A binder for this DinB-like domain-containing protein, from the Bacteroidota/Chlorobiota group, has to reconcile two kinds of chemistry. The site offers aromatic and aliphatic side chains along a helix, with a glycine among them, but it also carries several acidic groups. Covering the nonpolar surface excludes water, while any carboxylate buried in the process needs a polar partner in exchange.

Target sequence: MKLAEACKDVLEQLAVVVREIDQEDFVKPVDLLNNSTIGQHVRHTLEFFICLKENFSTGVVNYDGRNHDQIIESDKFAALGVIYDINTFLDTHQQDTPLHLVVNYDLSHDGIENISTNYFRELSYNIEHAIHHMAIIKIGLKIAAPYVSIPSHFGVAVSTIKFQRAQIQSPDNT

Starting binder, a 70-residue minibinder: DDDDIEEFIRELEDLAREFKSFLRYAYRRYIRNRGRRGSLRDYLRAVIDAIINYIRMVAELIRRFRRRQR

A model of the two together, with the target as the first chain:
């Protein structure tokens, strides 16, 4: 499945920088990120995939009600293990499946909506969510951990990469 | 040479720490979900999968190191 490969590619880009960052810098507050840490953005990125994974069998996904585990943001090695765990799930779940998405569009308990969705659409959403946080992580790495080698496409949407490649591969277009 | 050996040891230690840290995460998840049907089975499955991955990654690391010693 191309979508599972796209998820794994995004997660591997994240894993590369997490492997290289020192643990001390993983948990260090970054002023430009409103005192958030690189670890917190890594945890947030992974928790959406975890939420989808953990609730796949029930058929109901609620990102607002997702579990939080501080070990993912505080221990870079736990984050790496979680990435592997998510990759294992992606390898064994390659068929689309109907799902329901629970959302809350207001602050009241009565604002809960149940939206028909499917596994592939949620994977696509998780990729876009991850790309958004990876753009933030990239800024944090340049400030707090400049020794980390950042992949060239880190935090860049696939549509942007395809547009850039089309500009390069069509020299007669000038 | 000595840099190659030091890197190998560091990478091996990092793999062991990743394995240990994931086991802690898996246990915390099990405790959070205790009383739910299948929580023990899911925990034991996660542990088994982590062991298999650790062994595979160590084997891969050894193969990479041996190639560098040529």
């Amino acid at each position: 499945m191309k979508l599972a490969e796209a998820c794994k590619d995004v997660l591997e880009q994240l894993a590369v920088v997490v492997r290289e960052i020192d643990q001390e810098d993983f948990v260090k507050p970054v002023d430009l990120l409103n005192n958030s840490t690189i670890g917190q953005h890594v945890r947030h990125t992974l928790e959406f995939f975890i939420c989808l994974k953990e609730n796949f069998s029930t058929g109901v996904v609620n990102y607002d009600g997702r579990n939080h585990d501080q070990i993912i943001e505080s221990d870079k090695f736990a984050a790496l293990g979680v990435i592997y765990d998510i990759n294992t799930f992606l390898d064994t779940h390659q068929q689309d499946t109907p799902l329901h998405l629970v959302v809350n569009y207001d602050l009241s308990h009565d604002g809960i909506e149940n939206i028909s969705t499917n596994y592939f659409r949620e994977l696509s959403y998780n990729i876009e969510h991850a790309i958004h946080h990876m753009a933030i992580i990239k800024i944090g790495l340049k400030i707090a951990a400049p020794y980390v080698s950042i992949p060239s496409h880190f935090g860049v949407a696939v549509s942007t990469i395809k547009f850039q490649r089309a500009q390069i591969q069509s020299p007669d277009n000038t | 040479d000595d840099d190659d050996i030091e890197e190998f040891i560091r990478e091996l230690e990092d793999l062991a720490r990743e394995f240990k840290s994931f086991l802690r995460y898996a246990y915390r998840r099990y405790i959070r979900n205790r009383g739910r049907r299948g929580s023990l089975r899911d925990y034991l499955r996660a542990v088994i999968d982590a062991i298999i991955n650790y062994i595979r990654m160590v084997a891969e690391l050894i193969r990479r190191f041996r190639r560098r010693q040529r």

The binder's first helix lies across the target's Phe77, Gly81 and Val82 and reaches toward Ile71 and the loop bearing Asp69. Its second helix meets the target's Tyr84. Every structure and outcome here is a computed view of the interface, with no laboratory measurement behind it. Each design alters the running best, initially the starting binder, and is compared with it.

The first design has valine in place of Phe22 and lysine in place of Arg29, and the result is a large predicted loss. Phe22 normally covers the target's Gly81, Val82 and Asp85, while Arg29 lies against its Glu54. The variant cannot be placed reliably, so its contacts are unknown. A glycine leaves room on a helix surface that a ring can fill, and valine may be too short to do so.

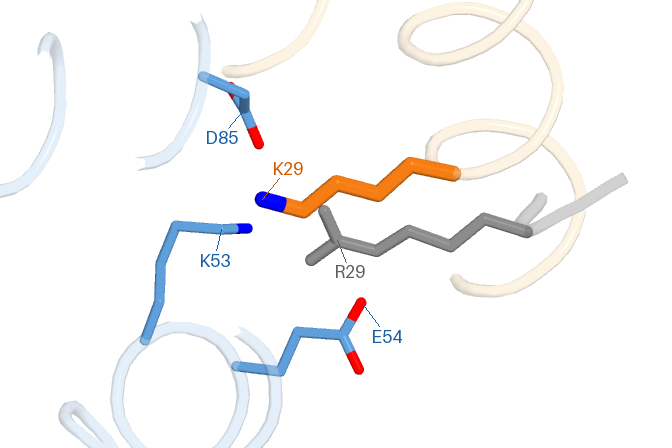
Lysine in place of Arg29 near the target's Lys53, Glu54 and Asp85, with the old side chain gray, the new one orange and target residues blue. Dashes in these pictures mark polar contacts in a single prediction; some don't hold up in repeat predictions, and the text doesn't count them.

With tyrosine in place of Glu18 and leucine in place of Arg28, the binder is far less likely to bind, by the model. Tyrosine keeps the target's Phe77 and Leu80 and reaches Tyr84, but gives up Gly81. Leucine loses both of the arginine's partners, Asp69 and Ile71. Either the ring's fit or the missing salt bridge could be responsible.

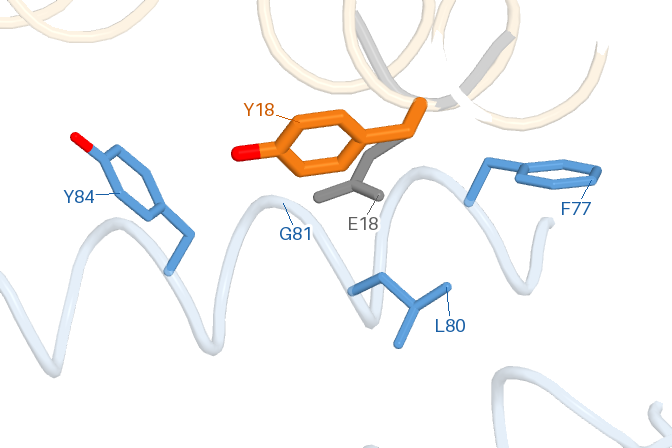
Tyrosine in place of Glu18, with the target's Phe77, Leu80, Gly81 and Tyr84.

On the second helix, valine in place of Asp49 and glycine in place of Asn53 bring a large predicted loss. Valine settles against the target's Thr88, but glycine only grazes Tyr84, where asparagine had rested. The whole binder shifts, and its Arg24 and Arg28 lose their respective contacts with Ile71 and Asp69, suggesting that the second helix helps position the first.

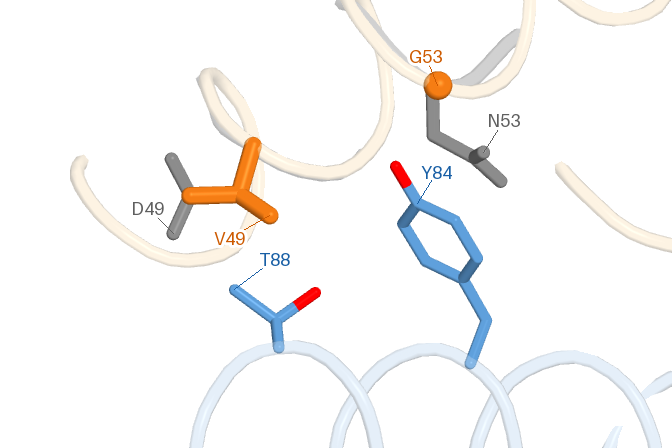
Valine in place of Asp49 and glycine in place of Asn53, with the target's Tyr84 and Thr88.

Glutamine in place of Arg17, together with glutamate in place of Arg28, leaves the prediction about level. Glutamine lies on the target's Phe77 as arginine did. Glutamate cannot pair with Asp69 and hardly reaches Ile71, but the binder's Arg29 takes over the salt bridge, which may explain why the charge reversal is tolerated.

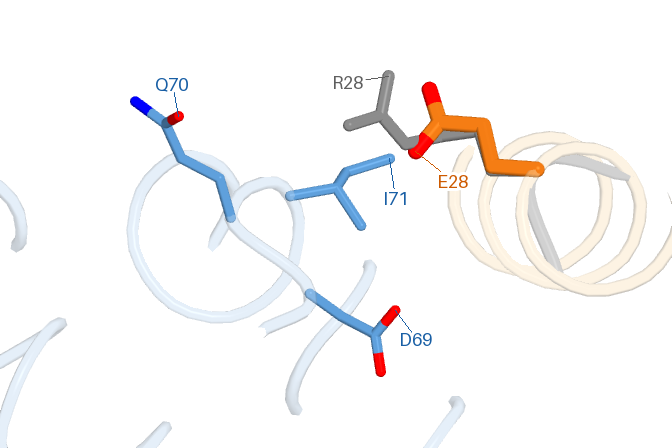
Glutamate in place of Arg28, with the target's Asp69, Gln70 and Ile71.

Lysine in place of Asp14 and asparagine in place of Asp49 make the design less likely to bind, by the model. Lysine still touches the target's Phe77, and asparagine stays at the fringe of Tyr84 and Thr88. Farther off, the binder's Arg28 slips from Ile71, but the local contacts offer no clear explanation.

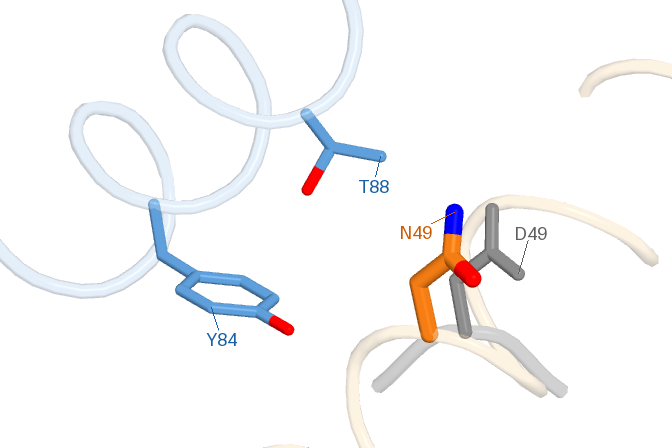
Asparagine in place of Asp49, with the target's Tyr84 and Thr88.

Glutamine in place of Arg17 and methionine in place of Glu18 give a predicted gain, and this design becomes the running best. Gln17 keeps the contact with the target's Phe77. Met18 retains Phe77, Leu80 and Gly81 and adds Tyr84. On the second helix, Met57 now meets Tyr84, while Asn53 leaves that ring to hydrogen bond with Thr88. A flexible, nonpolar side chain plausibly suits this patch better than a carboxylate, although neither change is tested alone.

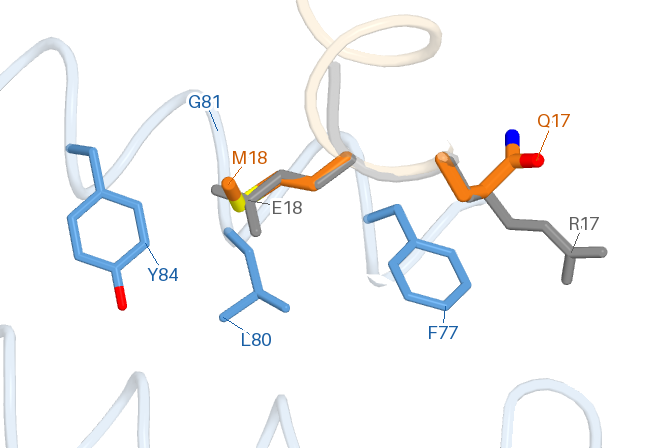
Methionine in place of Glu18 and glutamine in place of Arg17, with the target's Phe77, Leu80, Gly81 and Tyr84.

Asparagine in place of Asp14 and isoleucine in place of Tyr25 produce a large predicted loss, with no dependable binding arrangement. In the running best, Asp14 touches only the target's Phe77, whereas Tyr25 spans Asp69, Ile71, Ile72 and Val82. Isoleucine is nonpolar but lacks the ring's reach, making it the more natural suspect.

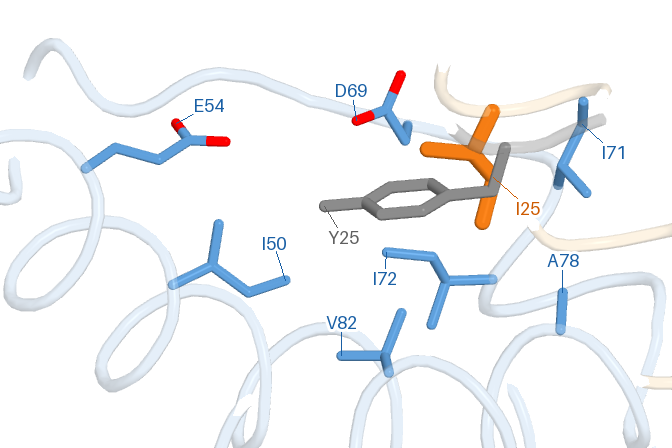
Isoleucine in place of Tyr25, amid target residues including Asp69, Ile71, Ile72 and Val82.

A design with tyrosine in place of Phe22 and glutamate in place of Arg64 is less likely to bind, by the model. Tyrosine preserves the ring's contacts and adds a hydrogen bond to the target's Asp85, but the binder's Asn53 loses its bond to Thr88. Position 64 stays clear of the target. The new hydrogen bond may not repay the cost of taking a hydroxyl out of water.

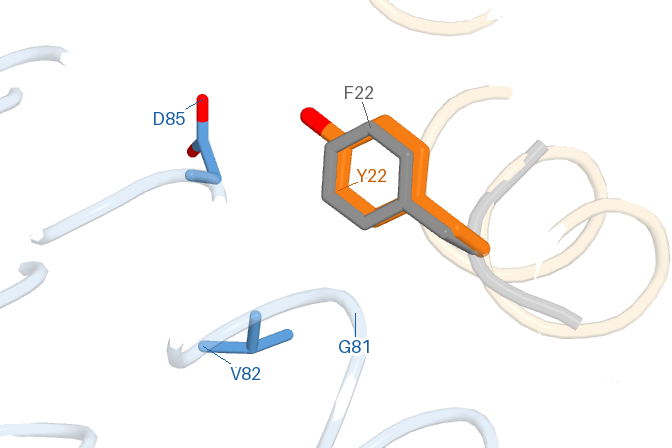
Tyrosine in place of Phe22, with the target's Gly81, Val82 and Asp85.

Threonine in place of Asp14 and glutamine in place of Asn53 also register as a predicted loss. Threonine remains against the target's Phe77. Glutamine, however, forfeits the hydrogen bond to Thr88 and only brushes Tyr84. It carries the same amide as asparagine, so the extra methylene may put that group out of position.

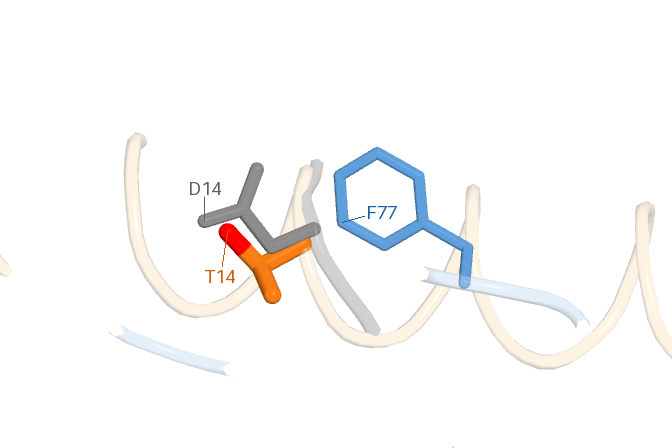
Threonine in place of Asp14, with the target's Phe77.

Glutamate in place of Arg28 and lysine in place of Ile31 make little difference to the prediction. Position 28 loses its touch on the target's Ile71, and position 31 has no lasting contact before or after. Both appear peripheral to recognition.

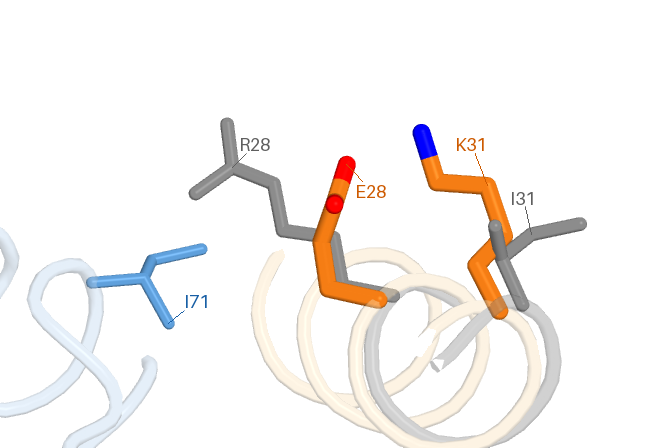
Glutamate in place of Arg28 and lysine in place of Ile31, with the target's Ile71.

With leucine in place of Arg28 and phenylalanine in place of Arg32, the binder is about as likely to bind, by the model. Leucine keeps the target's Ile71 and phenylalanine keeps Asn67. The salt bridge from position 32 to Asp69 disappears, but Arg29 again supplies one. Leucine's acceptability here casts suspicion on Tyr18 in the earlier pairing, though the background differs.

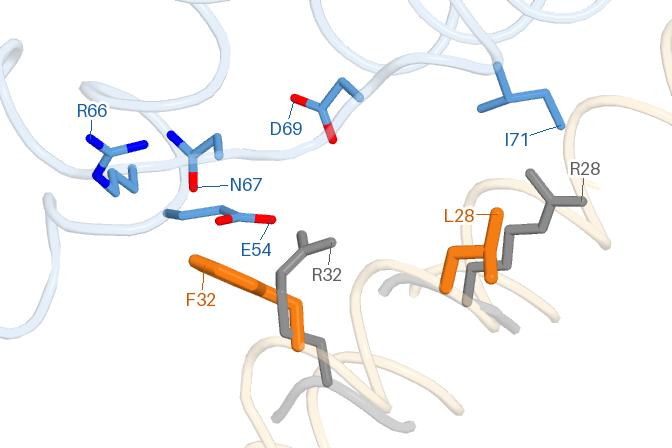
Phenylalanine in place of Arg32 and leucine in place of Arg28, near the target's Asn67, Asp69 and Ile71.

Isoleucine in place of Ser21 and glutamine in place of Arg29 lead to a large predicted loss, and no convincing complex emerges. In the running best, Ser21 sits against the target's Phe77 and Ala78 and hydrogen bonds to Asp75, while Arg29 pairs with Glu54 and Asp85. Isoleucine cannot make the serine's bond and may crowd its niche, and glutamine removes the arginine's charge.

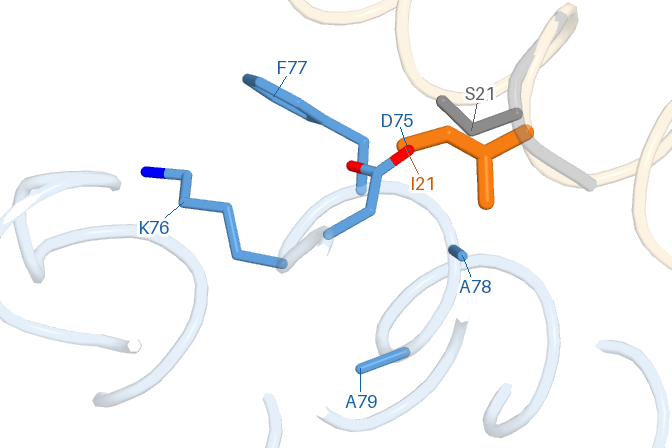
Isoleucine in place of Ser21, laid onto the earlier design's pose, with the target's Asp75, Phe77 and Ala78.

Phenylalanine in place of Arg29 and alanine in place of Asp49 leave the predicted standing essentially unchanged. The ring lies on the target's Glu54 and Asn67, giving up the salt bridges but also ending an awkward approach to the positive Lys53. Alanine lets go of Thr88. Position 29 thus seems able to do without a charge, which points toward Ile21 as the difficulty in the preceding design.

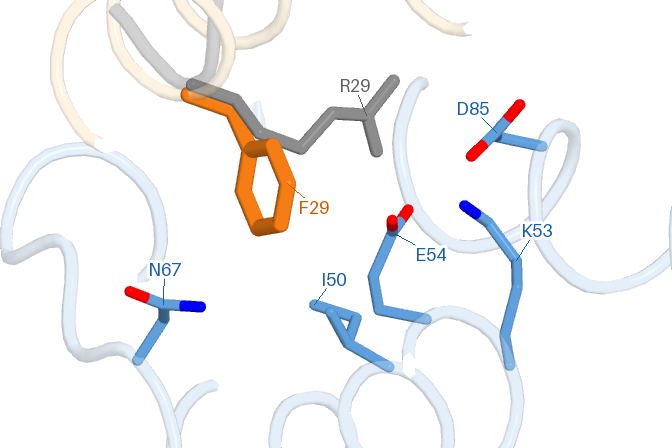
Phenylalanine in place of Arg29, near the target's Lys53, Glu54, Asn67 and Asp85.

Tyrosine in place of Met18 and alanine in place of Asn53 make the binder much less likely to bind, by the model. Its position on the target becomes uncertain. Alanine cannot reproduce the hydrogen bond to the target's Thr88, and a rigid ring may fit poorly where methionine bends among Phe77, Leu80, Gly81 and Tyr84. Changes at both positions have accompanied losses before, so the blame cannot be divided.

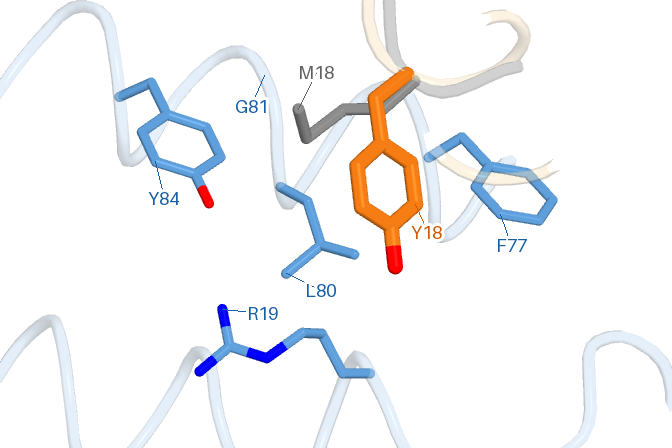
Tyrosine in place of Met18, near the target's Phe77, Leu80, Gly81 and Tyr84.

Glycine in place of Ala50 and leucine in place of Met57 yield a predicted gain, and both pass into the new running best. Position 50 makes no stable target contact, and leucine rests on the target's Tyr84 as methionine did. The differences appear elsewhere: Asn53 now lies against Tyr84 and hydrogen bonds to its backbone, while Arg29 pairs with Asp69 and moves clear of Lys53. The two changes may let the second helix seat more closely, but their shares are unknown.

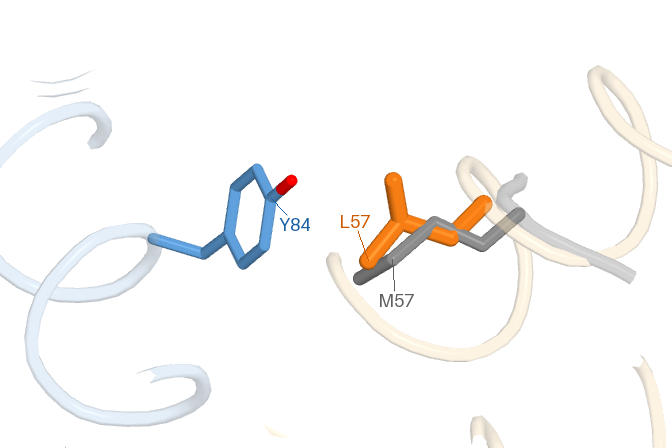
Leucine in place of Met57, with the target's Tyr84.

Glutamate in place of Asp49 and glutamate in place of Leu57 incur a large predicted loss. Glu49 remains near the target's similarly charged Asp85 and loses Thr88. Glu57 still touches Tyr84, but sets a carboxylate against an aromatic surface, and Asn53 loses its backbone hydrogen bond. Added negative charge probably suits this region poorly.

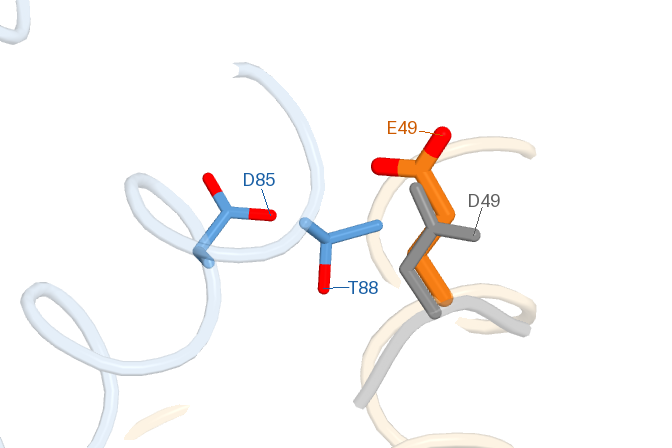
Glutamate in place of Asp49, with the target's Asp85 and Thr88.

Leucine in place of Phe22 and histidine in place of Arg29 amount to a large predicted loss, again without a trustworthy pose. Leucine lacks the flat face that phenylalanine presents to the target's Gly81 and Val82, and a mostly neutral histidine is unlikely to replace the salt bridges to Glu54 and Asp69. The result echoes the valine design, though both also alter position 29.

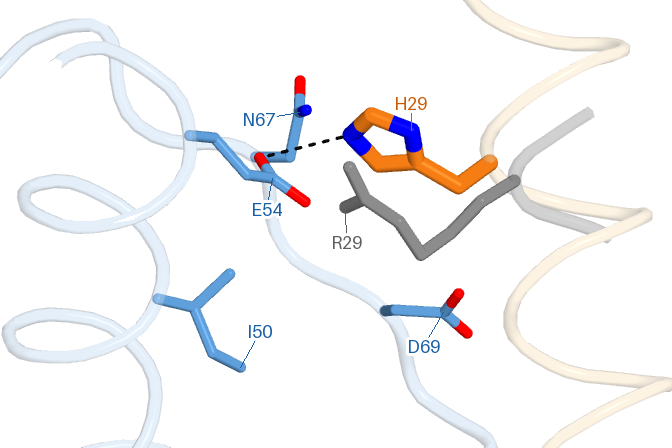
Histidine in place of Arg29, with the target's Ile50, Glu54, Asn67 and Asp69.

Asparagine in place of Asp49 and glutamine in place of Arg70 give neither a predicted gain nor a loss. Asparagine keeps the target's Thr88 and removes the like-charge encounter with Asp85, while position 70 stays away from the interface. That repulsion seems to cost little, and the running best stands.

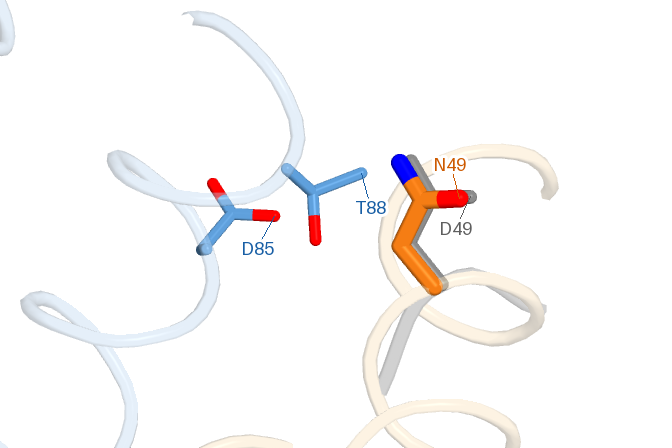
Asparagine in place of Asp49, with the target's Asp85 and Thr88.

The best design overall carries Gln17, Met18, Gly50 and Leu57. It is far more likely to bind than the starting binder, by the model, and its interface is predicted with confidence.

Final sequence: DDDDIEEFIRELEDLAQMFKSFLRYAYRRYIRNRGRRGSLRDYLRAVIDGIINYIRLVAELIRRFRRRQR

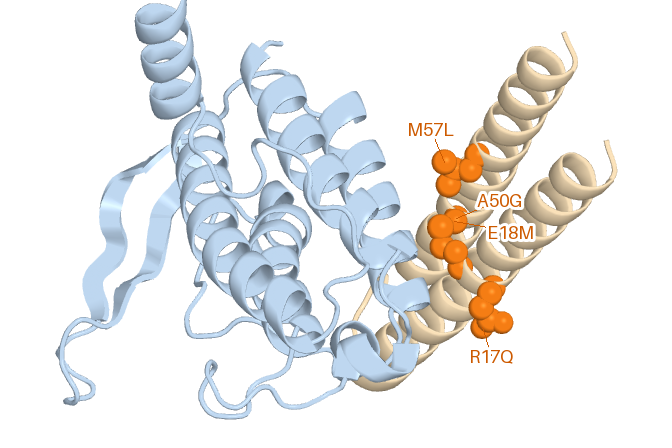
The final complex, with the target pale blue, the binder pale orange and side chains that differ from the start as orange spheres.

The predictions favor a closely fitted, mostly nonpolar center, with the caution that every change was tried as one of a pair. On the binder's first helix, that means flexible methionine at 18 against the target's Phe77, Leu80 and Tyr84, a small hydrogen-bonding serine at 21 beside Asp75, phenylalanine at 22 over Gly81, and tyrosine at 25 across Ile71, Ile72 and Val82. On the second helix, they favor asparagine at 53, bonded to Thr88 and the Tyr84 backbone, with nonpolar leucine at 57 and glycine at 50. Asp14 is worth retaining, since every replacement accompanies a predicted loss, although its contacts do not show why.

The rim is more forgiving: positions 17, 28, 29, 32 and 49 each accept some substitution, and neighboring arginines can take turns pairing with the target's Asp69. The predictions argue against smaller aliphatic residues at 22 or 25, bulk at 21, tyrosine at 18 or 22, a longer or shorter side chain at 53, and additional acid facing the target's Tyr84 and Asp85.